Side-chain replacements in a minibinder against an ArsR family transcriptional regulator

The target is an ArsR family transcriptional regulator from Pseudomonadota, possibly a single domain of it: MLTSRDLAILNIMQLDSDTPLAELGEAVHLSPSACSRRLTQLRDAGYIKGNVAVLDRLKLGLPTTIFVMIGTSQHTDEWTEKFHAALAEIPEIVDAYRLTGNVDYILKIVLPAVEDYDRVYKTLIRKVDMTRVSAYISMETVKSSQTLPLVAIKTKGDR

Starting binder: SKRIVENYLVINPSKSVSVERIISYVKGFLSGSVFKDVDLSILYNMDKPGKLIVEKEGQILIIEYYQDKEGNKHVRVKIIKEVEN

Predicted starting complex, target first:
């Protein structure tokens, strides 16, 4: 179980991983050397998986998001392996989830324009046997968060 | 072997969304298909429910459209195609 100080460190890091150790230490009441050791421990334990840049898709010319619901009549191991391999080969597919309901999978696809969807669709249907593919164009991003809700985590030593 | 694949675009936005925007989405969806040049001007008449069916090169395009009692526009585009493995 993480401490309250651990969660404060993680919250600062998930908002700006370039935060200097001195500034981090000031915020969490640790010396810079103690912060460095604690960050190493959190990384080694696997709580911090890496550092990446968060990019602005609109400025980069990727304004189109399409959610695709997939139905298939097959759920064999062979089909699943082909499906996972196809997903790995198509960088436009940024998320994929298997669902508990009548729709087997949902994909999130990011594109320069709706016109680019047909190429992704054709690539998918060549690689795997699917019976129904339903596209939903995102008209508005209402909320998109890169952060995790650390407030929901019960802490050790807060008492 | 051969199989039938149904490729759908589903549009049922709030009533404030313009027909021009809906046409733009449908044009984009059809742009790589044999139906890229289909006349979509019928969508300006969604207050009357309707259906457009086009057959070309062994494929079938079906566009169903209507406006519900609350004024929401509904368009469903389906392309039916036989695909080789």
């Amino acid at each position: 179980m993480l401490t309250s100080r651990d969660l404060a460190i993680l919250n600062i890091m998930q908002l700006d991983s370039d935060t200097p150790l001195a500034e981090l230490g000031e915020a969490v009441h640790l010396s810079p050397s103690a912060c460095s050791r604690r960050l190493t421990q959190l990384r080694d334990a696997g709580y911090i998986k890496g550092n990446v840049a968060v990019l602005d898709r609109l400025k980069l010319g990727l304004p189109t998001t399409i959610f695709v619901m997939i139905g298939t009549s097959q759920h064999t191991d062979e089909w699943t392996e082909k499906f996972h391999a196809a997903l790995a080969e198509i960088p436009e597919i940024v998320d994929a989830y298997r669902l508990t309901g009548n729709v087997d999978y949902i994909l999130k696809i990011v594109l320069p324009a709706v016109e680019d969807y047909d190429r992704v669709y054709k690539t998918l249907i060549r690689k795997v046997d699917m019976t129904r593919v339903s596209a939903y164009i995102s008209m508005e991003t209402v909320k998109s968060s890169q952060t995790l809700p650390l407030v929901a985590i019960k802490t050790k030593g807060d008492r | 072997s051969k199989r039938i694949v149904e490729n759908y675009l589903v549009i049922n936005p709030s009533k404030s969304v313009s027909v021009e925007r809906i046409i733009s989405y449908v044009k984009g969806f059809l742009s790589g298909s044999v139906f890229k040049d289909v006349d979509l001007s019928i969508l300006y008449n969604m207050d009357k429910p309707g259906k457009l069916i086009v057959e070309k090169e062994g494929q079938i395009l079906i566009i169903e459209y209507y406006q519900d009692k609350e004024g929401n526009k509904h368009v469903r585009v389906k392309i039916i195609k036989e695909v080789e493995n």

All structures and outcomes here are computed rather than measured, so real binding may differ.

1. The model suggests that V10I in the binder raises affinity for the target. Both residues, in the binder's first strand, make a backbone hydrogen bond with target A135 and rest against target Y136. Isoleucine keeps the β-branching that suits a strand, and its extra carbon probably covers the aromatic ring better. This variant becomes the baseline, the design on which the next step builds.

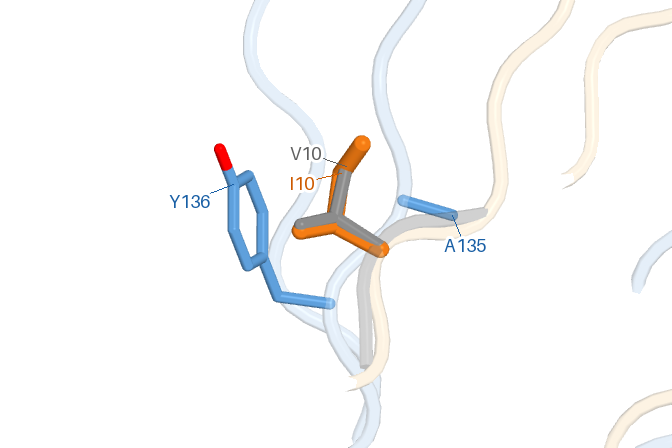
V10I beside target A135 and Y136, with the old side chain in gray, the new one in orange and target residues in blue. Only one of the repeated predictions is pictured each time, with dashes for its possible hydrogen bonds; a bond that most other predictions lack is treated as absent in the text.

2. Carrying G28N, the binder is predicted to bind far worse than the baseline. The glycine, in the binder's first helix, just grazes target V114 and E115, and with asparagine there is no reliable placement of the complex. A likely reading is that the helix lies too close to the target to fit a side chain here. G28 stays.

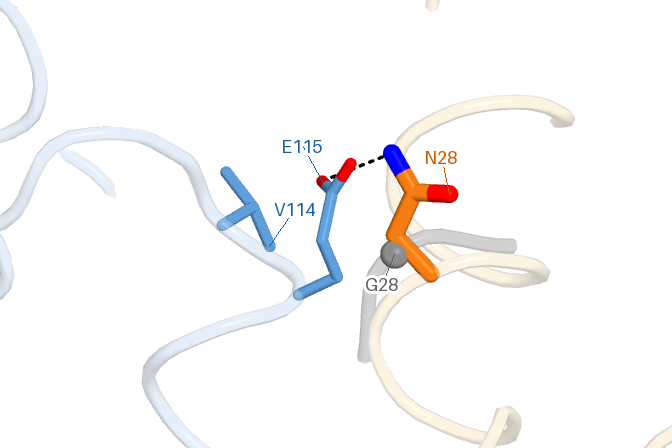
G28N with target V114 and E115.

3. P13V leaves the binder's predicted hold on the target tighter. Proline and valine both lean on target M139 from the first strand, so the contacts alone don't explain the gain. Valine restores a backbone NH and favors extended structure, which may steady the strand. V13 joins the baseline.

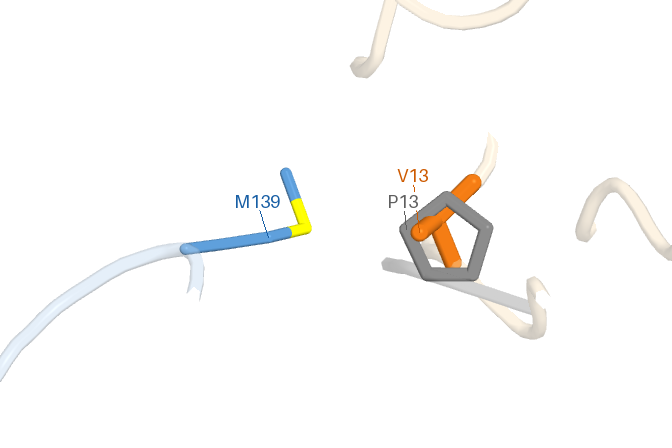
P13V next to target M139.

4. With G28Y in the binder, the complex is expected to be far less stable. Tyrosine presses against target V114 and E115, which glycine only brushes, but binder S31 loses its contact with target E115. The ring may prop the helix away from the target, and crowding would fit the asparagine result too. The baseline keeps glycine.

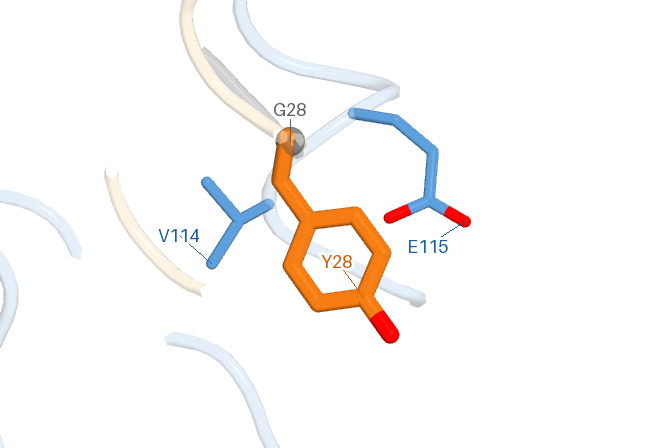
G28Y with target V114 and E115.

5. The Y8N replacement seems to do little to predicted binding. Tyrosine in the first strand lies across target R132 and S134. Asparagine gives up R132, keeps S134 and adds a hydrogen bond to the backbone of target V133. Main-chain pairing with target V133 and A135 survives and may be what matters most here. Y8 is retained.

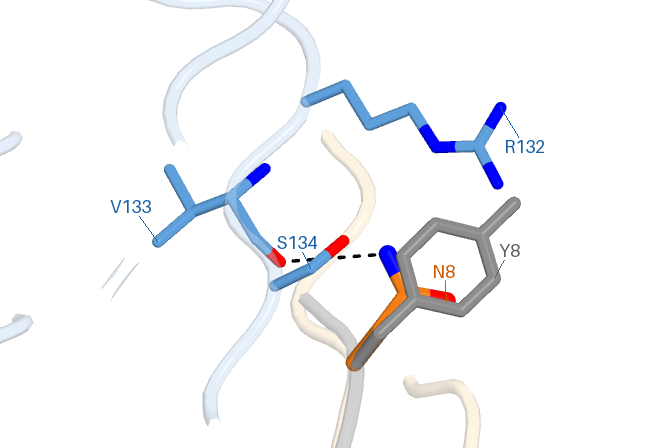
Y8N alongside target R132, V133 and S134.

6. The model puts affinity with I10Y below that of the baseline. Tyrosine preserves the contacts with target A135 and Y136, and adds packing on target S134 and a hydrogen bond to target R132. These additions bring no net benefit, perhaps because the strand loses a β-branched residue. I10 stays.

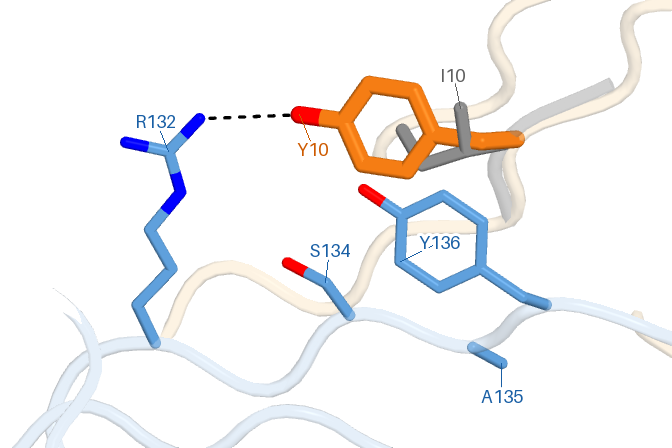
I10Y among target R132, S134, A135 and Y136.

7. Carrying L9W, the binder is severely impaired in computed binding. Leucine, in the first strand, nestles against target A135 and I137, whereas the tryptophan variant cannot be positioned with any certainty. The indole is presumably too large for this hydrophobic spot, and L9 is kept.

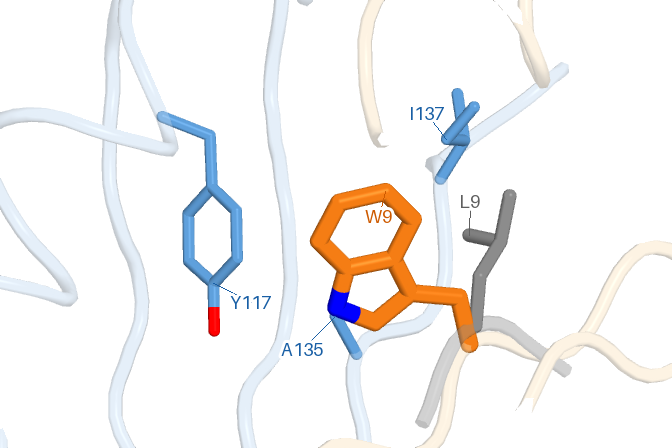
L9W near target Y117, A135 and I137.

8. V5R leaves the modelled grip on the target about as it was. Valine, in the first strand, has only glancing contact with target Y121, M130 and T131. Arginine lies against target I125, hydrogen bonds to its backbone and forms a salt bridge with target D129. The cost of ordering and desolvating a long, charged side chain may cancel these gains. V5 remains.

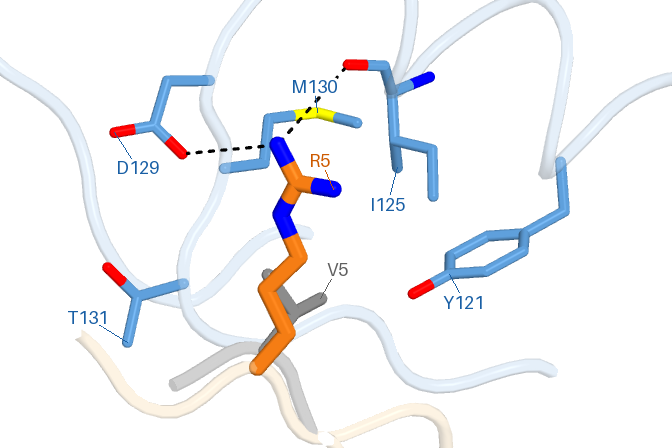
V5R with target Y121, I125, D129, M130 and T131.

9. If the binder acquires R3N, the complex is expected to be about as stable as before. In the baseline this arginine, early in the first strand, rests on target D129, which asparagine hardly reaches. That contact appears to be worth little. The replacement is not carried forward.

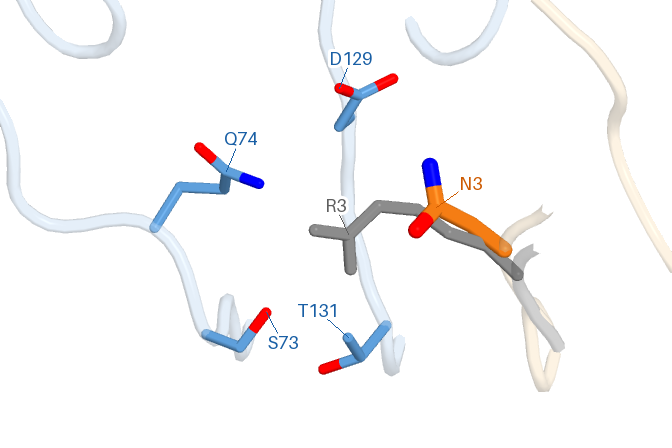
R3N with target S73, Q74, D129 and T131.

10. The I4T change seems to make no real difference to the prediction. Either side chain only skims target T131, so this first-strand position probably adds little to the interface. Binder R3 gains a hydrogen bond to the backbone of target M130, without evident benefit. The baseline keeps I4.

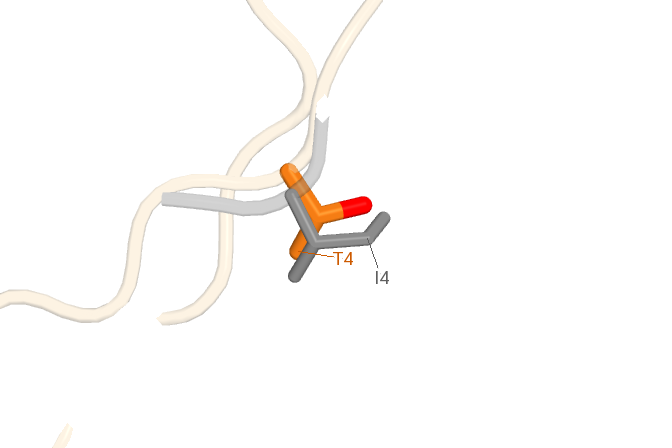
I4T, with no target residue near enough to be drawn.

11. The model suggests that I10R lowers affinity. Arginine holds on to target A135 and Y136 and adds packing and a hydrogen bond with target S134, but it brings a positive charge near target R132. Repulsion may contribute, although the loss of β-branching would account for both this result and the tyrosine one. I10 stays.

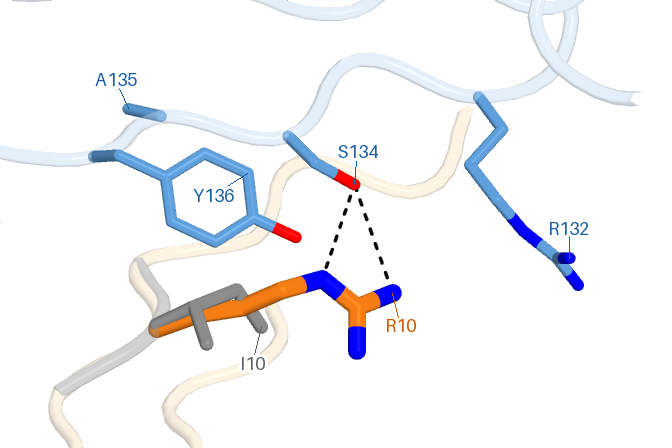
I10R among target R132, S134, A135 and Y136.

12. Carrying R3T, the binder is essentially unchanged in predicted binding. Threonine loses arginine's contact with target D129 and just brushes target M130, while binder N85 now rests on D129. As with asparagine, the long basic side chain looks dispensable, though R3 remains in the baseline.

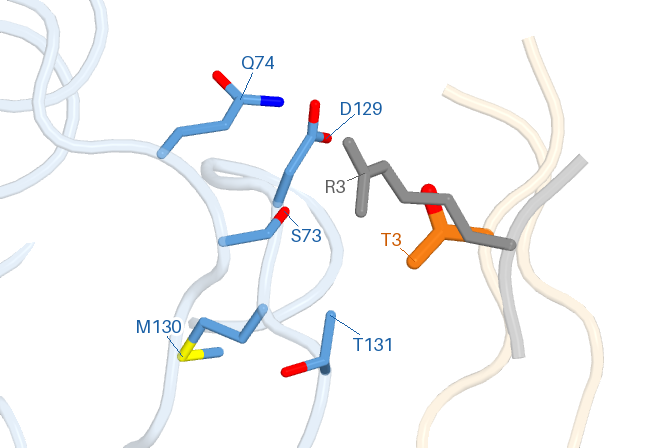
R3T with target S73, Q74, D129, M130 and T131.

13. Y8I leaves the computed hold on the target much as it is in the baseline. Isoleucine reproduces tyrosine's packing against target R132 and S134 and its backbone pairing with target V133 and A135. Aromatic, polar and aliphatic residues all fare alike here, which points to the main chain as the main contributor. Y8 is kept.

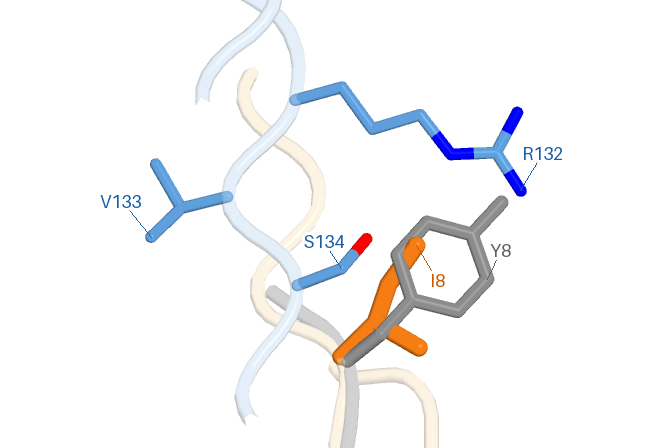
Y8I alongside target R132, V133 and S134.

14. With N7F, the complex is expected to be less stable. Asparagine reaches from the first strand to target Y121, and phenylalanine extends that contact to target I125 and V133. The broader packing does not explain the loss, though the ring may crowd the space between the target's helix and strand. N7 stays.

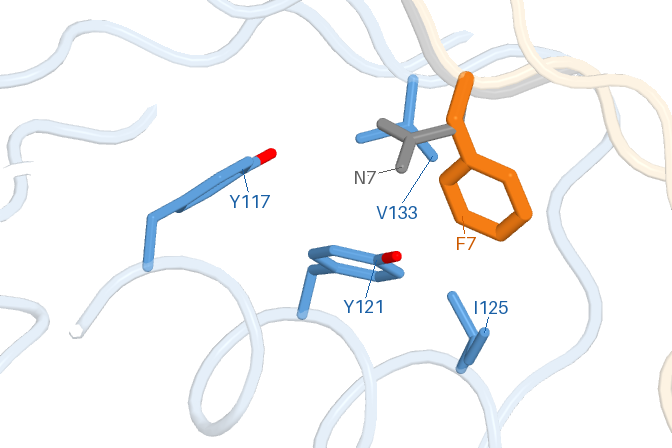
N7F near target Y117, Y121, I125 and V133.

15. The E6V replacement seems to hurt predicted binding. Both residues pair through the backbone with target T131 and V133, so the contacts show no cause. Glutamate may offer a longer-range attraction to target R132 that valine cannot, however well valine suits a strand. E6 is retained.

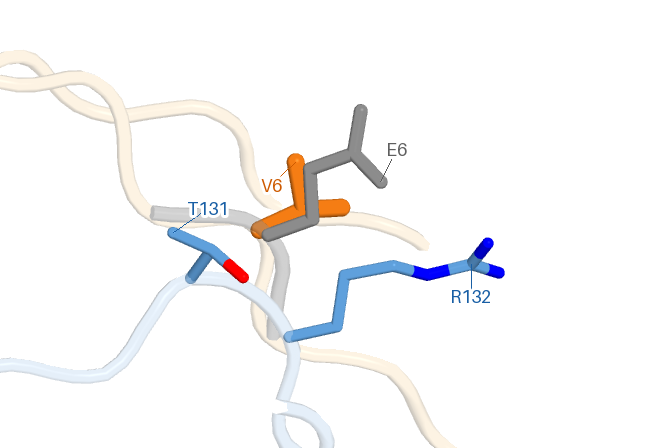
E6V beside target T131 and R132.

16. The model suggests that K81E lifts affinity above the baseline. Lysine, in the binder's fourth strand, has no lasting contact with the target, while glutamate hydrogen bonds to target Y121. A carboxylate is a good acceptor for a tyrosine hydroxyl, so the gain plausibly comes from this added anchor outside the paired strand. E81 joins the baseline.

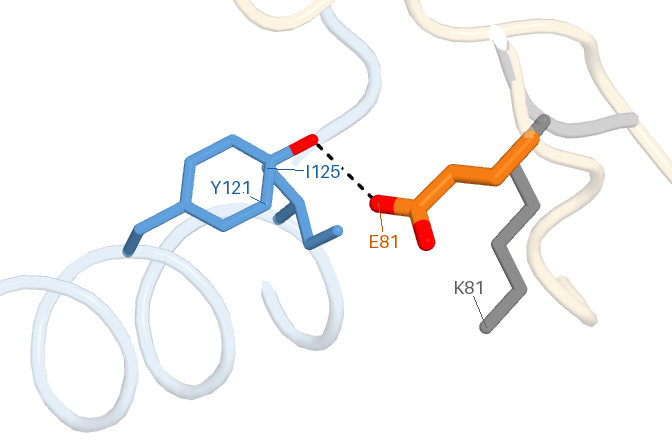
K81E with target Y121 and I125.

17. Carrying Y25L, the binder is predicted to bind about as well as the baseline. From the first helix, both side chains sit against target I137 and M139. These nonpolar partners seem to need hydrophobic cover more than a ring or a hydroxyl. Y25 stays.

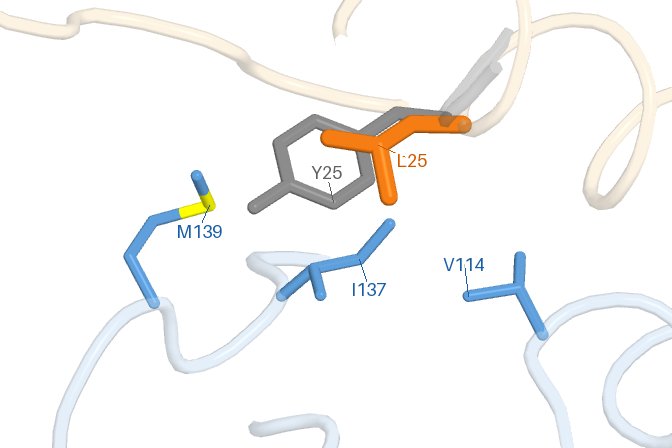
Y25L near target V114, I137 and M139.

The best design of the series carries V10I, P13V and K81E, has a confidently modelled interface and is predicted to bind far better than the start: SKRIVENYLIINVSKSVSVERIISYVKGFLSGSVFKDVDLSILYNMDKPGKLIVEKEGQILIIEYYQDKEGNKHVRVKIIEEVEN

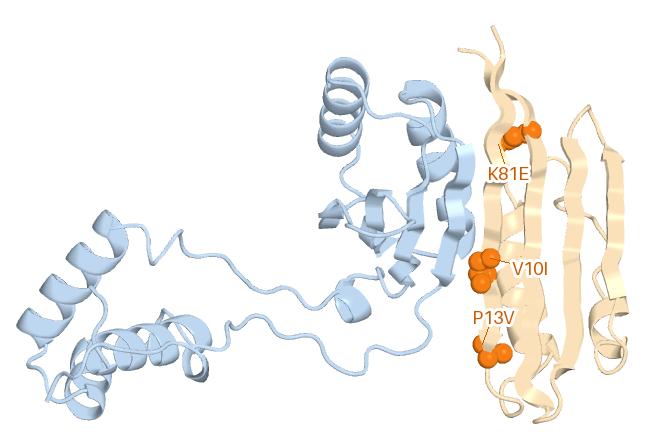
The whole final complex, with the target in pale blue, the binder in pale orange and the side chains that differ from the start as orange spheres.

The predictions favor a binder whose first strand pairs with the target's strand, using the backbones of binder positions 6, 8 and 10 against target T131, V133 and A135. Along that binder strand, they prefer glutamate to valine at 6, asparagine to phenylalanine at 7, and leucine to tryptophan at 9. Hydrophobic, β-branched residues do best at 10 and 13, with isoleucine on target Y136 and valine on target M139.

Beyond that strand, the predictions favor a hydrogen bond acceptor at binder position 81 for target Y121, glycine at 28 beside target V114 and E115, and either tyrosine or leucine at 25 over target I137 and M139. Binder positions 3, 4, 5 and 8 tolerate the replacements tried. The changes most worth avoiding are a side chain at 28 and extra bulk at 9, followed by long or aromatic residues at 10. Added contacts alone are a poor guide on this target, since several variants gain them and still lose predicted affinity.